Mutants of an antibody Fv designed against a PemK-like protein

The target is a PemK-like protein from Eubacteriales, and the sequence used may be one domain of it. The site is a group of strands with neighbouring helices and loops, carrying both hydrophobic and charged side chains.

Target sequence: MIGKIYWVIFKYYDNVKHSMSFKKRPVLIIGEADRKDYVVLPISRVTRKEHLDMRYDFEMQGKDYPALLLKATSYVRTHKQTVVNIGELAECIADFREEYPEAYISVMALVEEFQKELINKAF

Starting Fv: VH: QVQLQQSGPRLVRPSQTLSLTCAISGDSSSPVLSYGSWIRQSPSRGLEWLGRTLLQISGFNDYAVSVKSRITVNPDTSRNQFTLQLNSVTPEDTALYYCARKPQDVPGKYFDYWGQGTLVTVSS VL: QSALTQPASVSGSPGQSITISCTGTSSDVAAKRSVTWYQQHPDKAPKVLLYYVNKRASGVSSRFSGSKSGNTASLTISGLQAEDQADYHCSSYAGIEEFVFGGGTKLTVL

Folding the sequences together gives this model.
Amino acid sequence: MIGKIYWVIFKYYDNVKHSMSFKKRPVLIIGEADRKDYVVLPISRVTRKEHLDMRYDFEMQGKDYPALLLKATSYVRTHKQTVVNIGELAECIADFREEYPEAYISVMALVEEFQKELINKAF
Amino acid sequence: QVQLQQSGPRLVRPSQTLSLTCAISGDSSSPVLSYGSWIRQSPSRGLEWLGRTLLQISGFNDYAVSVKSRITVNPDTSRNQFTLQLNSVTPEDTALYYCARKPQDVPGKYFDYWGQGTLVTVSS
Amino acid sequence: QSALTQPASVSGSPGQSITISCTGTSSDVAAKRSVTWYQQHPDKAPKVLLYYVNKRASGVSSRFSGSKSGNTASLTISGLQAEDQADYHCSSYAGIEEFVFGGGTKLTVL
Repeated sequence: MIGKIYWVIFKYYDNVKHSMSFKKRPVLIIGEADRKDYVVLPISRVTRKEHLDMRYDFEMQGKDYPALLLKATSYVRTHKQTVVNIGELAECIADFREEYPEAYISVMALVEEFQKELINKAF
Repeated sequence: QVQLQQSGPRLVRPSQTLSLTCAISGDSSSPVLSYGSWIRQSPSRGLEWLGRTLLQISGFNDYAVSVKSRITVNPDTSRNQFTLQLNSVTPEDTALYYCARKPQDVPGKYFDYWGQGTLVTVSS
Repeated sequence: QSALTQPASVSGSPGQSITISCTGTSSDVAAKRSVTWYQQHPDKAPKVLLYYVNKRASGVSSRFSGSKSGNTASLTISGLQAEDQADYHCSSYAGIEEFVFGGGTKLTVL
């Protein structure tokens, strides 16, 4: 599981429909939180520059990551760690750690740096 | 052990809707979401992937461009089944139809469990 | 329209090695590591042999191996046996939402 990119199905409340809806988002799995829960990093197209984090958004262009089948420039959002349950994982898209081991190390270095800053600010 | 059992009519008239059902058994406890697919095979075009649906949640579908305007694939979670509907059929839709499932822990789209196949003839 | 080209037929003698090619565009084969090979005997569903170019599915003999070079993926069957006589299909995908098959190759064991 660790180092792989999966589709995750998220449930959300749609304020327009006044009901629960679902959406599909790619995530990079980086660890286990406990049995059946995984720590993941969201992968997204950040099309508005003001939403980019210049330090913690890891840029991936399709020409540099052909095994990922990216349709547009995408970002691993290393500062937006979240926990997902195994039952939310729909499909393995790629083995990022195996295909791009140096990029995976760079991503994890940003995760470490963000966590150090988070801890530093909490004291 | 996962088994896929297909059902549906084997003769369909031109312009009608081809409807097939795939029932899944032996996959009772997996917590991971999975896709079910429809694939057809004819002598002239070989194997042709048509589309897929998430089995556990409706509304997550992918369809081949060649049939996208005519196809619907839906789960029936209460019966552990999924269906194919292909509208406005012609004799070119005559083929051996398979349902199939892919493993969830491997990248890419390959199919390790297949139904028995249903030969559907579109003829007057 | 299939973007994957396979030879229509190949033949070999028992004990020999044969290779079946699958050639596509750079976006289907050279840029992707998701090439899959299936074996299909008459009147049966396809059975996966190799996925991810060269990884064998569970229970598949080590006589089956795969490789990729440029736009061409290859399936090699060593120690050819009579039961290897079948149709062979390659597949890949052009994106997360779309999947393609090659035209298929009939292997005859002489």

All structures and outcomes here are computed predictions, untested by experiment. Binder residues are marked HC (heavy chain) or LC (light chain), and unmarked residues belong to the target. Numbering is sequential along each chain and follows no antibody scheme. Each mutant is compared with the baseline, the best design so far, which is initially the starting Fv.

(1) The first mutant has asparagine in place of HC Gln104, glycine in place of LC Lys32 and arginine in place of LC Tyr93, and it is predicted to be beneficial. In CDR-H3, the asparagine keeps the backbone hydrogen bond with Cys92, rests against Ala90 and adds a hydrogen bond to the Leu89 backbone. The CDR-L1 glycine gives up the lysine's contact with Leu69 and only grazes Ala67. The CDR-L3 arginine lies against Leu69, as the tyrosine does, and adds a salt bridge to Glu91. These new polar contacts may outweigh losses between CDR-H1 and target Ile86 and Leu89, but no single mutation can be credited. All three enter the baseline.

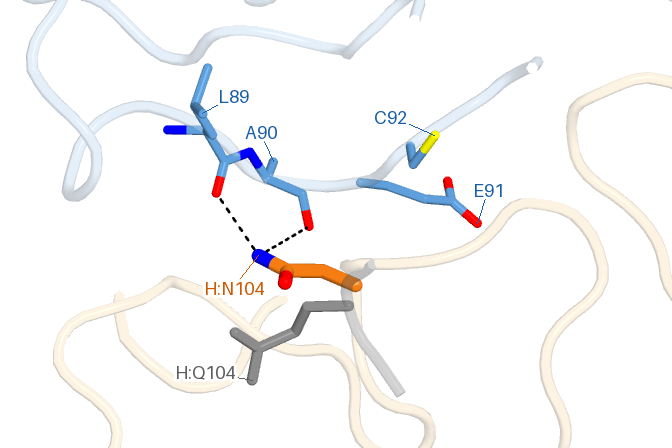
Asparagine in place of HC Gln104 near Leu89, Ala90, Glu91 and Cys92, with the old side chain gray, the new one orange and target residues blue. The close-ups each come from a single predicted structure, whose polar contacts are dashed; some don't hold up in repeat predictions, and the text doesn't count them.

(2) Proline in place of HC Leu33 ranks worse. This CDR-H1 leucine sits against Ile9, Glu88, Leu89 and Ala90, whereas the mutant cannot be placed reliably on the target. Proline probably covers less of this patch and may also constrain the loop.

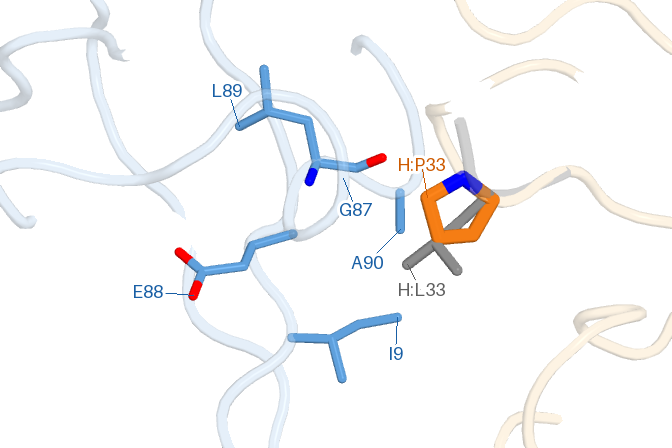
Proline in place of HC Leu33, with target Ile9 and Gly87 through Ala90.

(3) Arginine in place of HC Leu54 is predicted to be strongly deleterious. The leucine, in CDR-H2, touches Ile9 and Ala90, and with arginine the binding mode becomes uncertain. A long, charged side chain is likely a poor match for these nonpolar residues, which cannot compensate it for lost hydration.

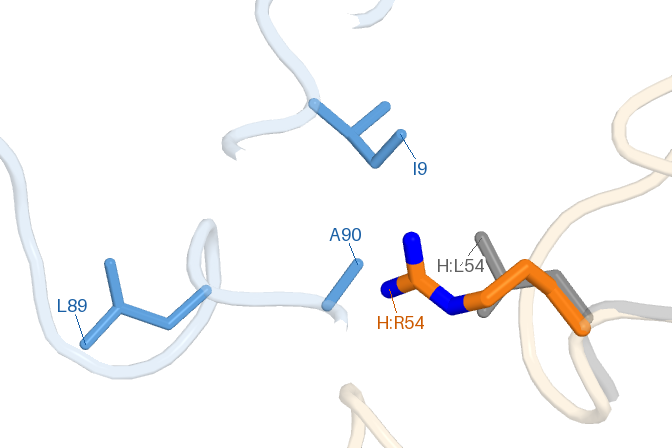
Arginine in place of HC Leu54, overlaid on the baseline pose near target Ile9, Leu89 and Ala90.

(4) With arginine in place of HC Tyr35, the design ranks far worse. The CDR-H1 tyrosine lies against Glu91, and the mutant yields no dependable complex. Although arginine can pair with glutamate, Glu91 is already engaged by HC Arg52, HC Lys102 and LC Arg93, and target Lys24 is nearby. Another positive charge may be repelled here.

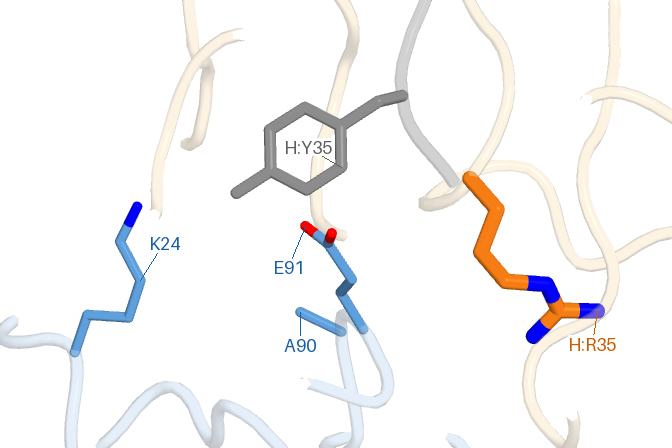
Arginine in place of HC Tyr35, with target Lys24, Ala90 and Glu91.

(5) Glutamate in place of HC Phe60 is predicted to be deleterious. In CDR-H2, the phenylalanine spans Ile9, Phe22, Lys23 and Lys24. Glutamate still reaches Ile9 and forms a salt bridge with Lys24, but it loses Phe22 and Lys23. Elsewhere, HC Leu33 replaces HC Asn104 as the hydrogen-bond partner of the Leu89 backbone. The charge pair apparently does not make up for the ring's broad coverage.

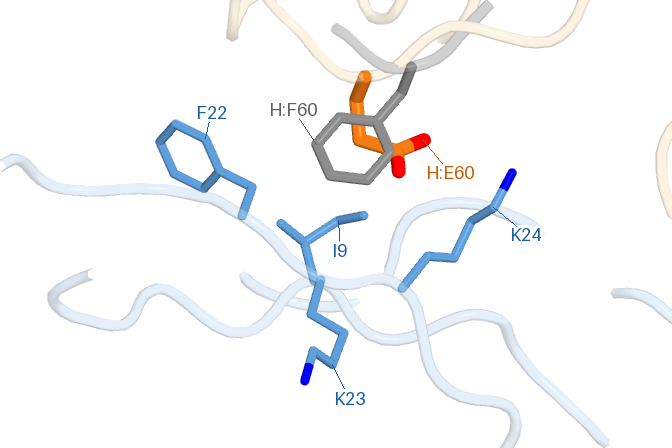
Glutamate in place of HC Phe60, with target Ile9, Phe22, Lys23 and Lys24.

(6) A mutant with glutamine in place of HC Phe60, tyrosine in place of HC Asp105 and arginine in place of LC Gly32 ranks far worse. In the baseline, the CDR-H3 aspartate only brushes Lys4, Tyr6 and Cys92, and the glycine hardly meets Ala67. The mutant's placement is too uncertain for its contacts to be read. Loss of the phenylalanine ring plausibly contributes, but so may the added bulk at the other positions.

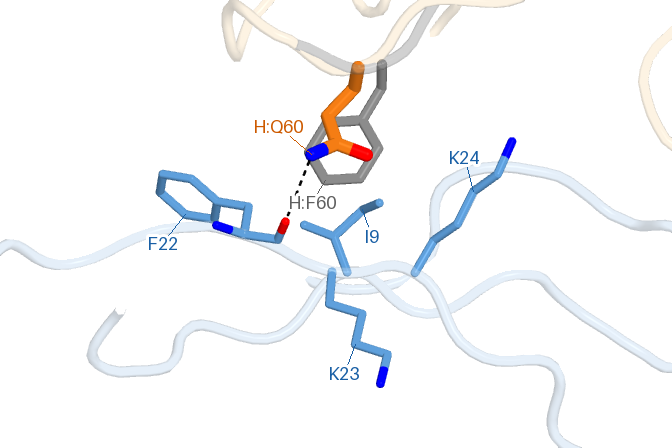
Glutamine in place of HC Phe60, with target Ile9 and Phe22 through Lys24.

(7) Glutamate in place of HC Asp105 is predicted to be neutral. Where the aspartate makes only glancing contact, the glutamate gains a backbone-mediated hydrogen bond with Lys4, while LC Ile96 loses contact with Ile93. The charge is conserved, and these small shifts may cancel. The baseline keeps aspartate.

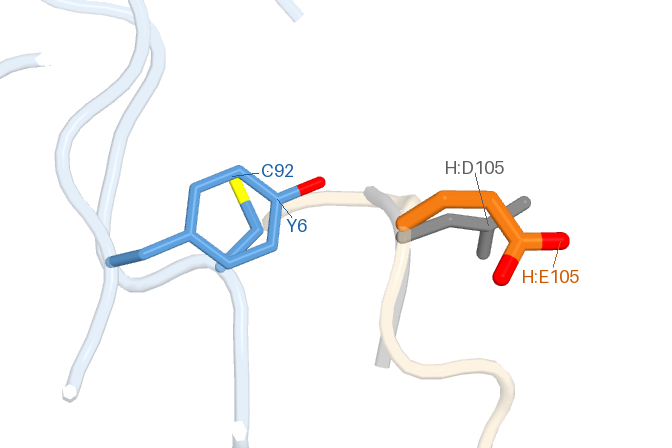
Glutamate in place of HC Asp105, with target Tyr6 and Cys92.

(8) Phenylalanine in place of HC Arg52 ranks far worse. This CDR-H2 arginine forms a salt bridge with Glu91, and the mutant has no well-defined position on the target. An uncharged ring can neither balance a carboxylate nor donate comparable hydrogen bonds, so the result suggests that this bridge helps anchor the Fv.

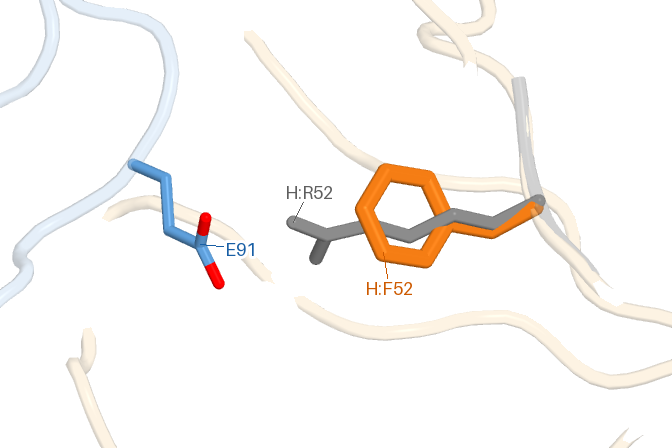
Phenylalanine in place of HC Arg52, overlaid on the baseline pose beside target Glu91.

(9) Proline in place of HC Arg52, threonine in place of HC Asp105 and aspartate in place of LC Ala31 are together predicted to be strongly deleterious. The baseline's CDR-L1 alanine lightly touches Pro66, Ala67 and Leu69, and HC Asp105 is similarly peripheral. No reliable complex emerges for the mutant. Losing the arginine's bridge to Glu91 is a likely cause, as in mutant 8, though the three effects cannot be separated.

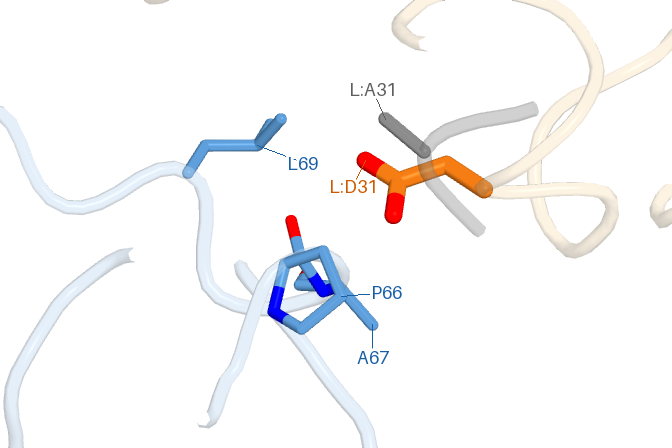
Aspartate in place of LC Ala31, overlaid on the baseline pose near target Pro66, Ala67 and Leu69.

(10) With phenylalanine in place of HC Tyr35 and glycine in place of HC Phe60, the design ranks worse. The new ring at HC position 35 stays against Glu91, but the glycine makes no lasting contact with the patch of Ile9 and Phe22 through Lys24. CDR-H1 regains contacts with Ile86 and Leu89, while HC Asn104 loses its hydrogen bond to Leu89. The uncovered patch seems the likelier cost, although the missing tyrosine hydroxyl may also matter.

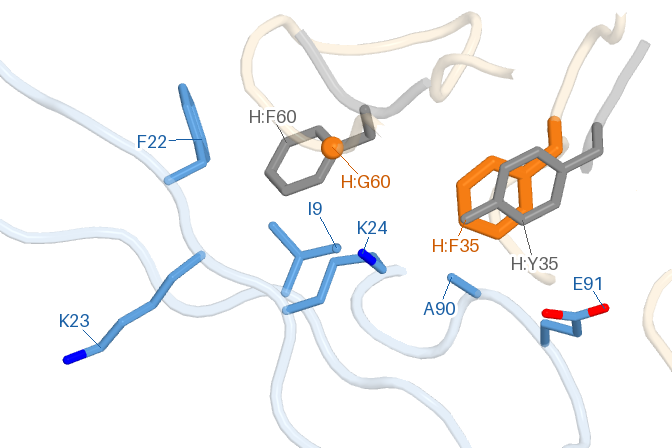
Glycine in place of HC Phe60 and phenylalanine in place of HC Tyr35, with target Ile9, Phe22, Lys24 and Glu91.

(11) Glycine in place of HC Lys109 is predicted to be strongly beneficial. Neither residue at this CDR-H3 position touches the target consistently, but the adjacent HC Gly108 gains a backbone-to-backbone hydrogen bond with Ile93. Glycine permits backbone angles that other residues disfavor, which may let the loop settle along the target strand. Removing a positive charge could also help. This mutant becomes the baseline.

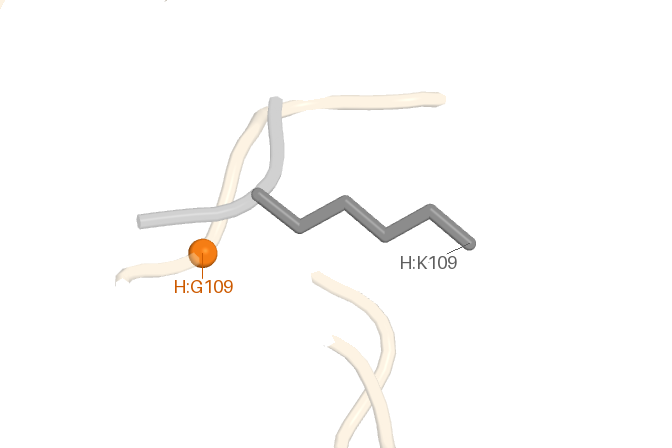
Glycine in place of HC Lys109, with no target residue near enough to be drawn.

(12) The combination of glutamine in place of HC Arg52, proline in place of HC Asp105 and glutamate in place of LC Gly32 ranks far worse. Of the replaced residues, only the arginine has a firm contact, its salt bridge with Glu91, and the mutant's binding mode is unresolved. Glutamine would relieve the arginine's like-charge approach to Lys24, but probably at the greater cost of that bridge. The proline may additionally distort CDR-H3.

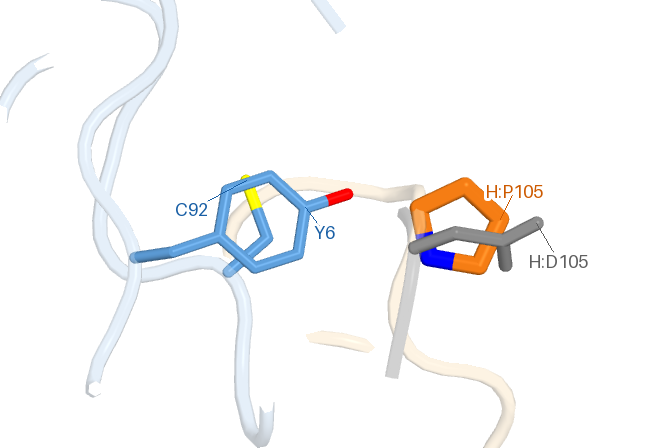
Proline in place of HC Asp105, with target Tyr6 and Cys92.

(13) Phenylalanine in place of HC Leu54, paired with glutamine in place of HC Phe60, is predicted to be strongly deleterious. The new ring keeps the leucine's contact with Ile9 and reaches Ala90. The glutamine touches Phe22 and hydrogen-bonds to its backbone, but leaves Ile9, Lys23 and Lys24. HC Leu33 and HC Asn104 also lose contacts with Leu89, and LC Tyr52 no longer rests on Asp95. A ring at HC position 54 apparently cannot stand in for the one removed, and may itself disturb the fit.

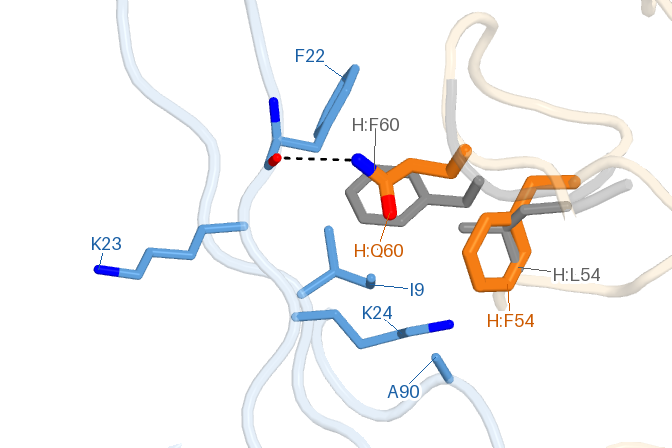
Glutamine in place of HC Phe60 and phenylalanine in place of HC Leu54, with target Ile9, Phe22, Lys24 and Ala90.

(14) For alanine in place of HC Val106, the predicted effect is neutral. Both residues merely skim Cys92, so the valine's extra bulk appears to add little to CDR-H3. LC Tyr52 gains a contact with Glu98, without a clear change in rank. The baseline is unchanged.

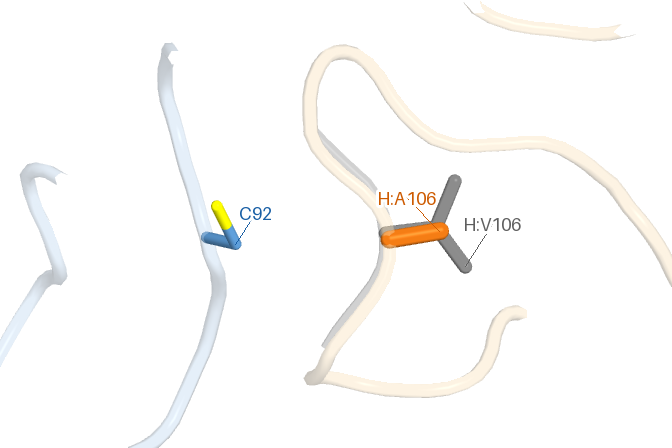
Alanine in place of HC Val106, beside target Cys92.

(15) A mutant carrying tryptophan in place of HC Phe60, arginine in place of HC Pro107 and serine in place of LC Tyr52 ranks far worse. In the baseline, the phenylalanine covers the patch around Phe22, and the CDR-H3 proline fits against Cys92 and Ala94. The CDR-L2 tyrosine lies on Asp95, hydrogen-bonding to its backbone and to Glu99. The mutant cannot be positioned with confidence. Each mutation changes the size of a well-engaged side chain, so any of them could be responsible.

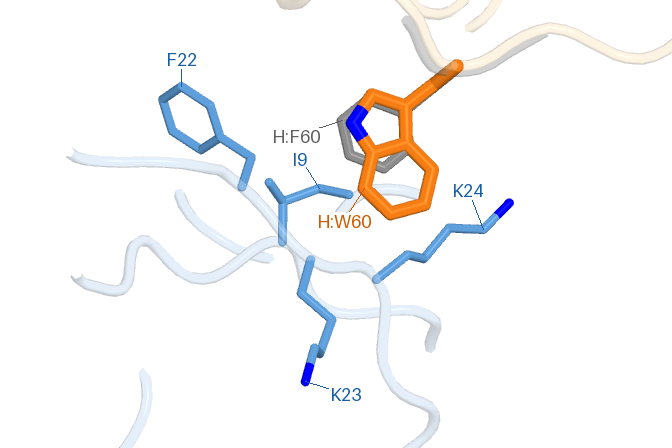
Tryptophan in place of HC Phe60, overlaid on the baseline pose near target Ile9 and Phe22 through Lys24.

(16) Alanine in place of HC Val106, together with serine in place of LC Arg33, ranks better. The alanine, like the valine, only skims Cys92. In CDR-L1, the arginine lies against Glu99, whereas the serine contacts Ala67, and the framework residue LC Lys68 gains a salt bridge with Glu99. Since the alanine alone is neutral on the same baseline, the gain probably comes from the serine, whose small size may open Glu99 to the lysine. Both mutations are kept.

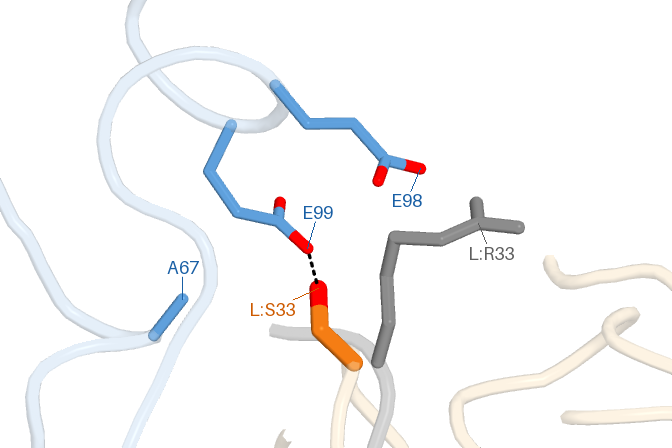
Serine in place of LC Arg33, with target Ala67, Glu98 and Glu99.

Mutant 16 is the best design overall. It ranks far better than the starting Fv, and its interface is predicted with confidence. It differs from the start by HC Asn104, HC Ala106, HC Gly109, LC Gly32, LC Ser33 and LC Arg93.

Final Fv: VH: QVQLQQSGPRLVRPSQTLSLTCAISGDSSSPVLSYGSWIRQSPSRGLEWLGRTLLQISGFNDYAVSVKSRITVNPDTSRNQFTLQLNSVTPEDTALYYCARKPNDAPGGYFDYWGQGTLVTVSS VL: QSALTQPASVSGSPGQSITISCTGTSSDVAAGSSVTWYQQHPDKAPKVLLYYVNKRASGVSSRFSGSKSGNTASLTISGLQAEDQADYHCSSRAGIEEFVFGGGTKLTVL

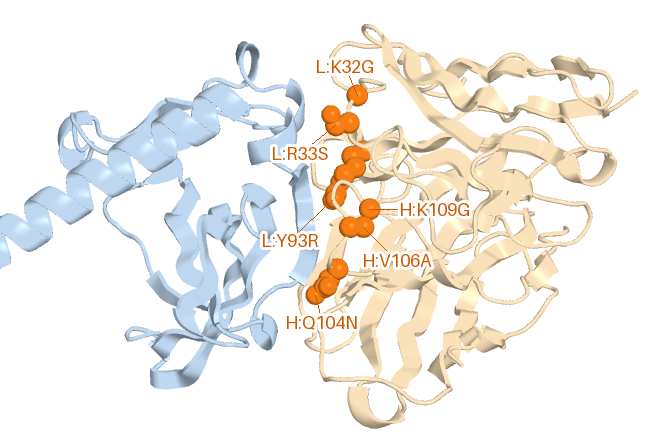
The final complex, with the target pale blue, the binder pale orange and side chains that differ from the start as orange spheres.

The predictions favor a binder that covers the target surface around Ile9, Phe22 and Ala90 with hydrophobic side chains, here HC Leu33, HC Leu54, HC Ile57 and the ring of HC Phe60. Beside this patch, they favor positive partners for Glu91, supplied by HC Arg52, HC Lys102 and LC Arg93, with the uncharged HC Tyr35 alongside. In CDR-H3, the preferred arrangement pairs the backbones of HC Asn104 and HC Gly108 with Cys92 and Ile93, sets HC Pro107 against the strand and has glycine at HC position 109. At the acidic Asp95, Glu98 and Glu99, the modelled partners are LC Tyr52, LC Lys55 and LC Lys68, apparently helped by a small residue at LC position 33.

The predictions disfavor removing HC Arg52, putting proline at HC position 33 or arginine at HC position 35 or 54, and exchanging HC Phe60 for a polar or very small residue. In these models, a new salt bridge or hydrogen bond at HC position 60 does not appear to repay the loss of hydrophobic coverage.